Q: A methionine sits amid charged residues on a helix of this target, a phosphomannomutase from Gammaproteobacteria. How does the starting nanobody meet it?

Target sequence: MLLAAAGEGVISTLVKALPQRFTHSDRIQSFATEKSQMMIAEGKSDLANLLTLLGFDNVEIKSVDETDGLRITLSDQRIVHLRPSGNAPELRCYVEADSYENSKDCVERSLRYVQSL

Starting nanobody: QVQLVESGGGLVQPGGSLRLSCAASGFTDSTYRSGWFRQDPGKEREFVAALRSIDGSTAYADSVKGRFTISRDNAKNTLYLQMNNPKPEDTAVYYCARFVLRRGGGFFGAEDYWGQGTQVTVSS

This is the structural model for those sequences.
């Protein structure tokens, strides 16, 4: 096994060991920047409630980064990032997940929740 | 007819305090978000603090957290912003707002109501 991996090269072995990461993003248009700031602040004040409303089951928050909107890393390594646009009145949602379908589903759920607030 | 009227603005020294009031009249809806926003000339309006009608929960912009407190008096239908330890950067026109949620709608479908604003100036 080790000689076969060395035959493919150390770089090839390391690439195969890396987690598969897929990304998707979408936006809500015509959403005032100050409303995005408000929604993000409300989400930060009760992150457990936010996860429940976004429909994330059986996961915990691993980390939160607030320097550009609200970027949440979940215990299953998914990333959900809600950020206001600097160019237009819109709110963008970016998700990294273990498949394209999961990343798309998470974006759709997150934006549906934001629109229902 | 619905109306939001801010008052209490003025000149304040750094490290002092000032309390803004927002009297609401004519509103009948029980589900809304209310908040304080501010704007300098030539800049975009920014969020300061929010309060949800349904459960009284509050949220703050990072720049004011720990210094400003939003509260309400339901009997007077009045929203407050207590501004403690203001800084020159807090100089702005302060607006109160109410976002009334229609059945099945969120912020995207809310009816936005704004006051006319009250000037707060923090001397340098």
């Amino acid at each position: 096994m080790l000689l076969a991996a060395a035959g493919e090269g150390v770089i090839s072995t390391l690439v195969k060991a890396l987690p598969q990461r897929f990304t998707h993003s979408d936006r809500i248009q015509s959403f005032a920047t100050e409303k995005s700031q408000m929604m993000i602040a409300e989400g930060k004040s009760d992150l457990a409630n936010l996860l429940t409303l976004l429909g994330f089951d059986n996961v915990e928050i691993k980390s939160v980064d607030e320097t550009d909107g609200l970027r949440i890393t979940l215990s299953d390594q998914r990333i959900v990032h809600l950020r206001p646009s600097g160019n237009a009145p819109e709110l963008r949602c970016y998700v990294e997940a273990d498949s394209y379908e999961n990343s798309k589903d998470c974006v759709e759920r997150s934006l549906r929740y934001v629109q229902s607030l | 007819q619905v109306q939001l009227v801010e008052s209490g603005g003025g000149l304040v020294q750094p490290g002092g305090s000032l309390r803004l009031s927002c009297a609401a009249s004519g509103f009948t809806d029980s589900t809304y978000r209310s908040g304080w926003f501010r704007q300098d000339p030539g800049k975009e309006r920014e969020f300061v603090a929010a309060l949800r009608s349904i459960d009284g929960s509050t949220a703050y912009a990072d720049s004011v957290k720990g210094r400003f407190t939003i509260s309400r008096d339901n009997a007077k239908n009045t929203l407050y912003l207590q501004m403690n330890n203001p800084k020159p950067e807090d100089t702005a026109v302060y607006y109160c707002a109410r976002f009334v949620l229609r059945r099945g709608g969120g912020f995207f479908g809310a009816e936005d109501y704004w006051g006319q604003g009250t000037q707060v100036t923090v001397s340098s």

A: All structures and outcomes here are a model's predictions, not measurements, and real binding may differ. Numbering each chain sequentially, that residue is target Met38, covered by binder Phe47, Ala50 and Phe99. Around it, binder Arg33, Arg45, Asp62 and Asp112 form salt bridges with target Glu42, Glu34, Lys44 and Lys35, respectively. Mutations are always in the binder, and each variant is compared with the baseline, the best design so far.

Q: What about serine 34 to tyrosine with aspartate 112 to glutamate?

A: Ser34 in CDR1 has no lasting contact, while Asp112 in CDR3 pairs with target Lys35. Predicted binding is weaker. Glu112 keeps the bridge, Tyr34 grazes target Met38, and CDR3 gains backbone hydrogen bonds to Lys35, so the contacts don't explain the loss.

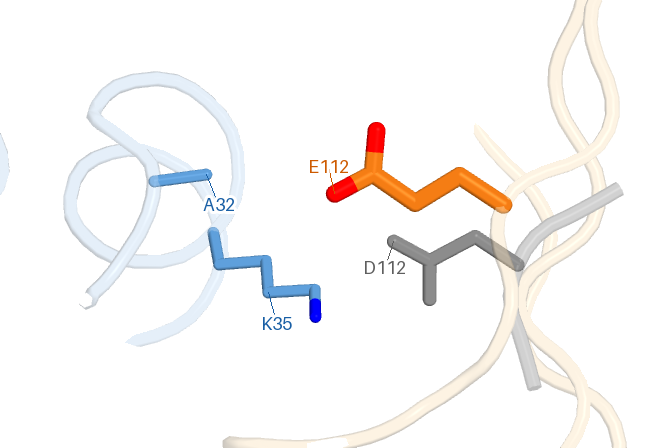
Aspartate 112 to glutamate, with the old side chain gray, the new one orange, and target Ala32 and Lys35 blue. The close-ups each come from a single predicted structure, whose polar contacts are dashed; the text follows the consensus of the predictions, so the two can differ.

Q: And arginine 33 to asparagine?

A: Arg33 in CDR1 bridges to target Glu42 and rests against target Leu117. The predicted loss is large, and the model cannot place the binder reliably. Short, neutral asparagine probably cannot replace that charge pair.

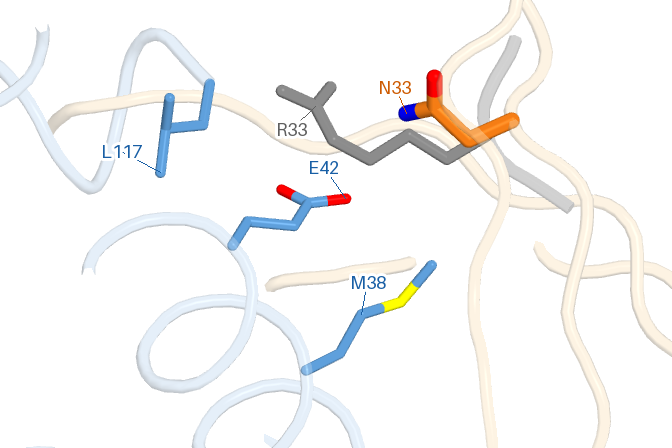
Arginine 33 to asparagine, overlaid on the baseline pose, with target Met38, Glu42 and Leu117.

Q: Phenylalanine 99 to aspartate?

A: Phe99 in CDR3 lies against target Lys35 and Met38. Computed binding goes down sharply, with no dependable pose. A small, charged group is presumably a poor cover for methionine and the hydrocarbon stem of lysine.

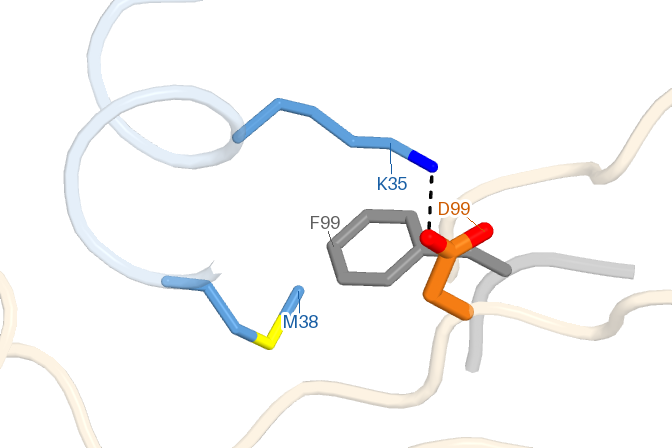
Phenylalanine 99 to aspartate, beside target Lys35 and Met38.

Q: How about arginine 33 to alanine with glycine 106 to leucine?

A: Arg33 holds target Glu42, and Gly106 in CDR3 just brushes target Ser116. This variant is far inferior by the score, and its placement is uncertain. Losing the salt bridge could be enough, so leucine's part is unknown.

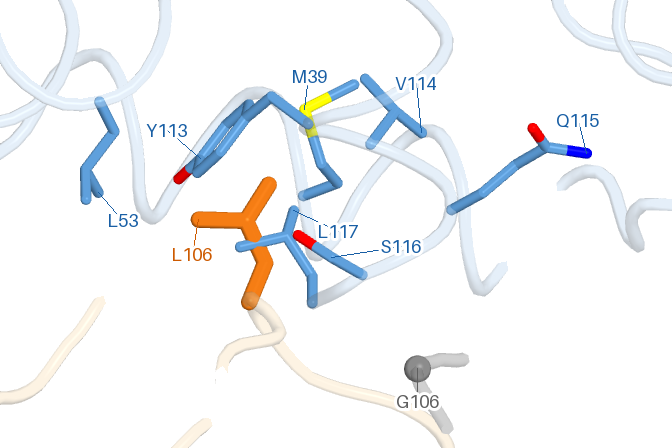
Glycine 106 to leucine, overlaid on the baseline pose, with target Met39, Leu53 and Tyr113 through Leu117.

Q: Glycine 106 to alanine with phenylalanine 108 to leucine?

A: Gly106 skims target Ser116, as Phe108, also in CDR3, does target Ile28 and Phe31. The pair brings a predicted gain and enters the baseline. Ala106 settles against Ser116, and Leu108 against target Phe31 and Gln115. Framework Phe37 and Trp114 also pick up target Met38 and Glu34, respectively. The loop seems to fit more snugly, though neither mutation can be credited alone.

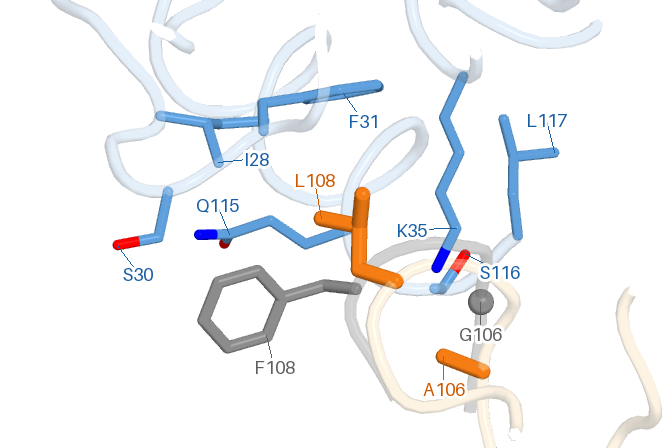
Phenylalanine 108 to leucine and glycine 106 to alanine, with target residues including Ile28, Phe31, Gln115 and Ser116.

Q: What follows from phenylalanine 107 to tyrosine with aspartate 112 to alanine?

A: Phe107 in CDR3 meets target Lys35 and Leu117 through packing and backbone hydrogen bonds, and Asp112 pairs with Lys35. The change is expected to hurt badly. The bridge disappears, Tyr107 moves to target Gln115 and Ser116, and binder Ala106 and Leu108 each lose packing. The missing charge and a rearranged loop may both contribute.

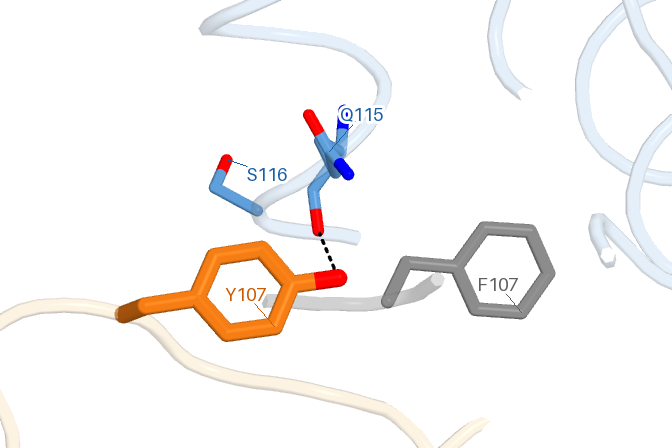
Phenylalanine 107 to tyrosine, with the old binder overlaid on the new pose, near target Gln115 and Ser116.

Q: Alanine 59 to arginine?

A: Ala59 in CDR2 sits against target Ala41 and Glu42. Predicted binding is much weaker. Arg59 keeps both contacts and adds a hydrogen bond to target Ser45, so the contacts offer no explanation. A bulky residue may be costly to accommodate here.

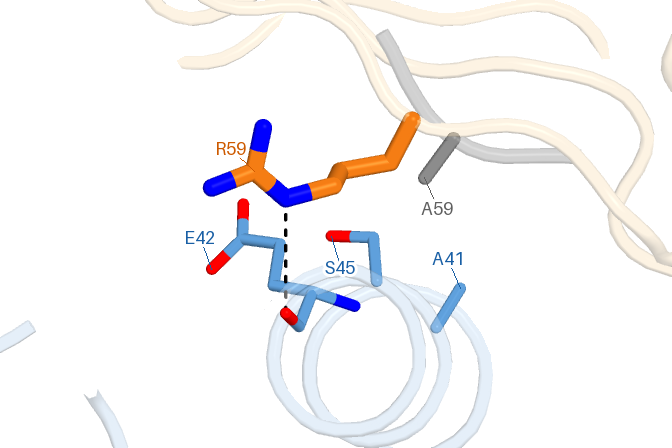
Alanine 59 to arginine, beside target Ala41, Glu42 and Ser45.

Q: And leucine 101 to aspartate?

A: Leu101 in CDR3 has no stable contact with the target. Computed binding goes up, and the mutation is carried forward. Asp101 makes no steady contact either, but binder Ala106 trades its packing with target Ser116 for a backbone hydrogen bond to Leu117. Binder Arg33 gains packing with target Glu42, and binder Phe107 with target Phe31. The effect looks indirect, perhaps through loop shape.

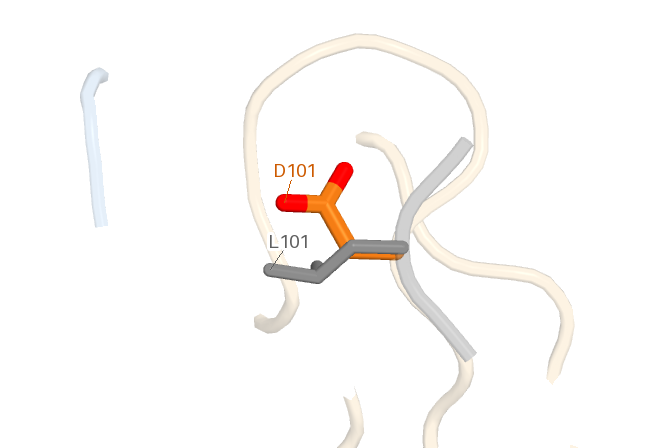
Leucine 101 to aspartate, with no target residue near enough to draw.

Q: Phenylalanine 99 to isoleucine with glycine 105 to valine?

A: Phe99 covers target Lys35 and Met38, while Gly105 in CDR3 grazes target Ser116 and Leu117. There is a large predicted loss, and no convincing pose emerges. Given the aspartate result, position 99 may need its broad ring, although valine could share the blame.

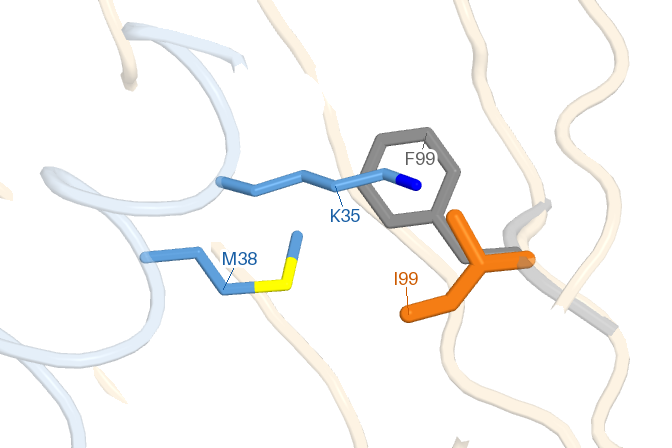
Phenylalanine 99 to isoleucine, overlaid on the baseline pose, with target Lys35 and Met38.

Q: What about arginine 52 to valine with glycine 105 to alanine?

A: Arg52 in CDR2 leans on target Glu42, and Gly105 skims the target's last two residues. The variant is inferior by the score. Val52 hardly reaches Glu42, and Ala105 only brushes target Leu117. Removing a long, positive side chain beside glutamate is a plausible cause, but it isn't isolated.

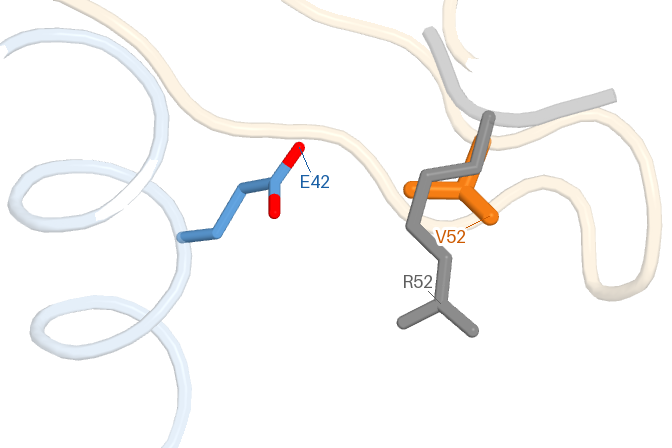
Arginine 52 to valine, beside target Glu42.

Q: Arginine 33 to lysine with glycine 105 to arginine?

A: Arg33 now lies against target Met38 as well as bridging to Glu42, and Gly105 lightly touches the target's end. Computed binding goes down. Lys33 keeps arginine's contacts, while Arg105 finds no steady partner. Binder Arg52 loses its packing, and CDR3 loses backbone hydrogen bonds to target Lys35 and Leu117, which may account for the result.

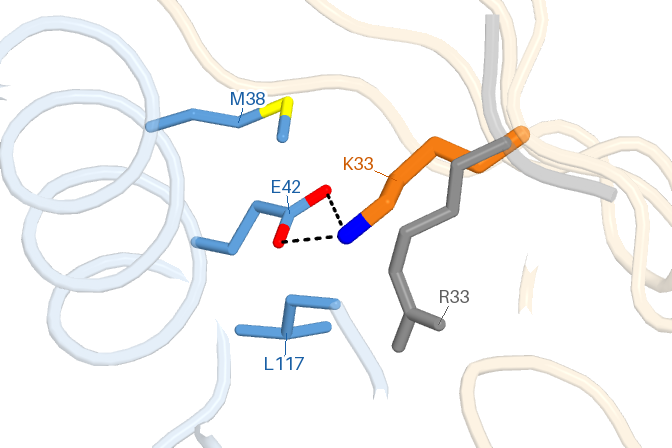
Arginine 33 to lysine, with the old binder overlaid on the new pose, near target Met38, Glu42 and Leu117.

Q: Glycine 35 to phenylalanine?

A: Gly35 in CDR1 only just reaches target Met38. The mutation is expected to hurt greatly, and the binder has no trustworthy placement. There is probably no room for a ring so near the center of the interface.

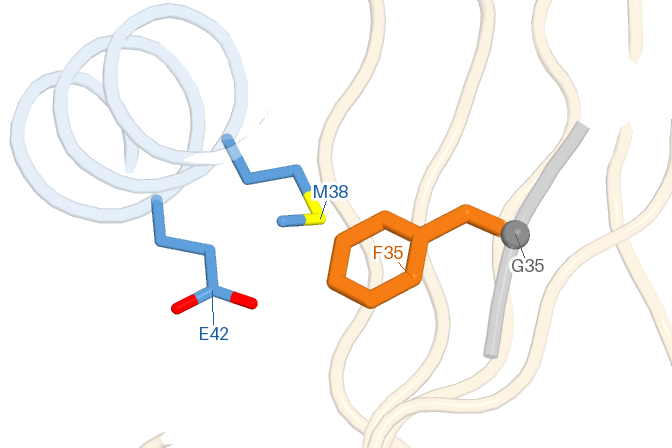
Glycine 35 to phenylalanine, beside target Met38 and Glu42.

Q: How does serine 34 to glycine with leucine 108 to aspartate fare?

A: Ser34 now grazes target Met38, and Leu108 nestles against target Ile28, Phe31 and Gln115. The result is a predicted loss. Neither new residue holds a contact, and binder Phe37 loses its packing with Met38. Aspartate likely suits that largely nonpolar patch poorly, and glycine may loosen CDR1.

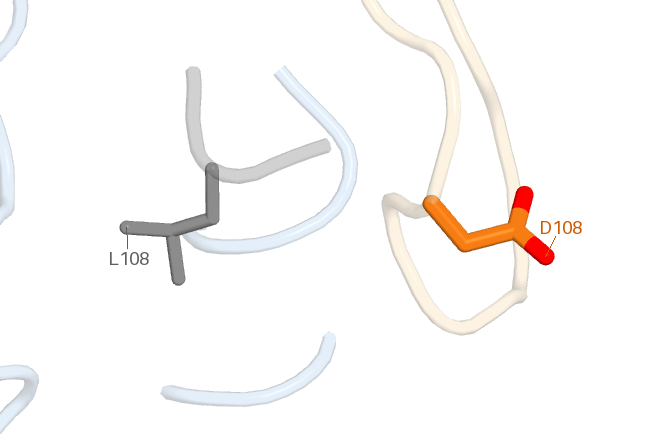
Leucine 108 to aspartate, with the old binder overlaid on the new pose and no target residue near enough to draw.

Q: Phenylalanine 107 to tyrosine with aspartate 112 to glycine?

A: Phe107 now touches target Phe31, Lys35, Met38, Met39 and Leu117, while Asp112 bridges to Lys35. Predicted binding is weaker. Tyr107 merely brushes Phe31, the bridge is gone, and the binder shifts, breaking its Arg45 pairing with target Glu34 and its Phe47 hydrogen bond to target Gln37. Either mutation might drive the shift.

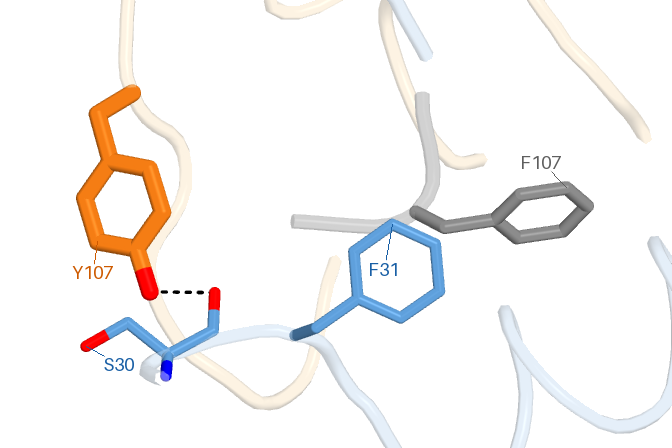
Phenylalanine 107 to tyrosine, with the old binder overlaid on the new pose, near target Ser30 and Phe31.

Q: And arginine 33 to lysine with phenylalanine 107 to tyrosine?

A: Arg33 engages target Met38 and Glu42, and Phe107 spans the patch just described. This pair is inferior by the score. Lys33 retains the bridge but leaves Met38, Tyr107 keeps only packing with target Leu117, and binder Arg52 and Ala106 lose contacts. Thinner packing may be responsible.

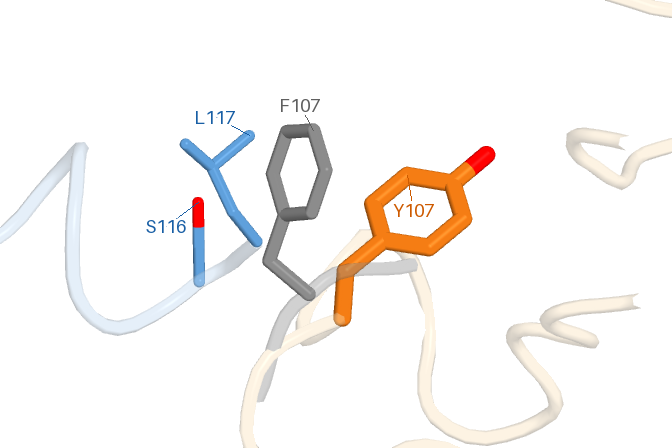
Phenylalanine 107 to tyrosine, with the old binder overlaid on the new pose, near target Ser116 and Leu117.

Q: Arginine 103 to glycine with phenylalanine 107 to glutamate?

A: Arg103 in CDR3 has no steady partner, whereas Phe107 packs widely and hydrogen bonds to target Lys35 and Leu117. Predicted binding is stronger, and both mutations join the baseline. Neither new residue keeps a target contact, but binder Arg33 gains a hydrogen bond to target Tyr113, and binder Ala106 meets target Arg112. Binder Asp62 also no longer sits near the like charge of target Glu66. These adjustments may outweigh the lost ring, though the two mutations cannot be separated.

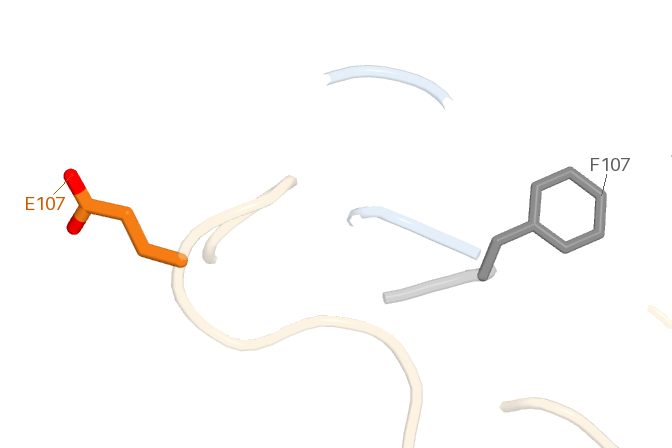
Phenylalanine 107 to glutamate, with the old binder overlaid on the new pose and no target residue near enough to draw.

Q: Which design is best overall?

A: That one, carrying Asp101, Gly103, Ala106, Glu107 and Leu108, all in CDR3. It is far superior to the start by the score, and its interface is confidently predicted.

Final sequence: QVQLVESGGGLVQPGGSLRLSCAASGFTDSTYRSGWFRQDPGKEREFVAALRSIDGSTAYADSVKGRFTISRDNAKNTLYLQMNNPKPEDTAVYYCARFVDRGGGAELGAEDYWGQGTQVTVSS

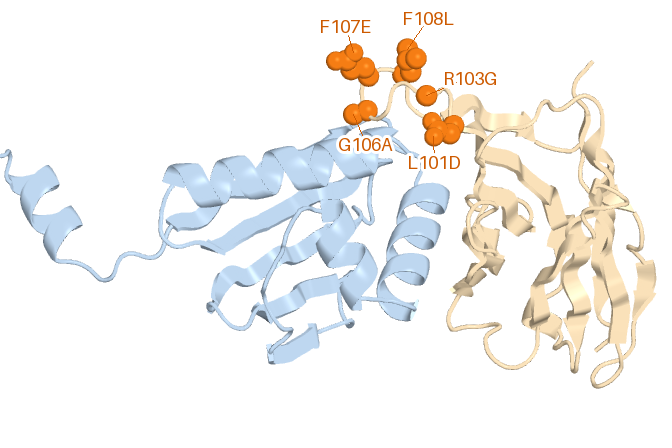
The final complex, with the target pale blue, the binder pale orange and side chains that differ from the start as orange spheres.

Q: So what does this target want from a binder?

A: The predictions favor a nonpolar cover for target Met38, built from binder Phe47, Ala50 and an aromatic Phe99, with binder Phe37 and Trp114 against target Glu34. Around that they favor complementary charges: binder Arg33 and Arg52 at target Glu42, and binder Arg45, Asp62 and Asp112 at target Glu34, Lys44 and Lys35. Several of these rest on contacts alone, and Arg52 and Asp112 change only in paired mutations.

They disfavor bulk at binder positions 35 and 59, short neutral residues at 33, and loss of the ring at 99. Every variant with Tyr107 also scores lower, though always alongside another mutation. The room for predicted gains lies in the middle of CDR3, with small nonpolar Ala106, aliphatic Leu108, and residues such as Asp101 that seem to help without holding the target themselves.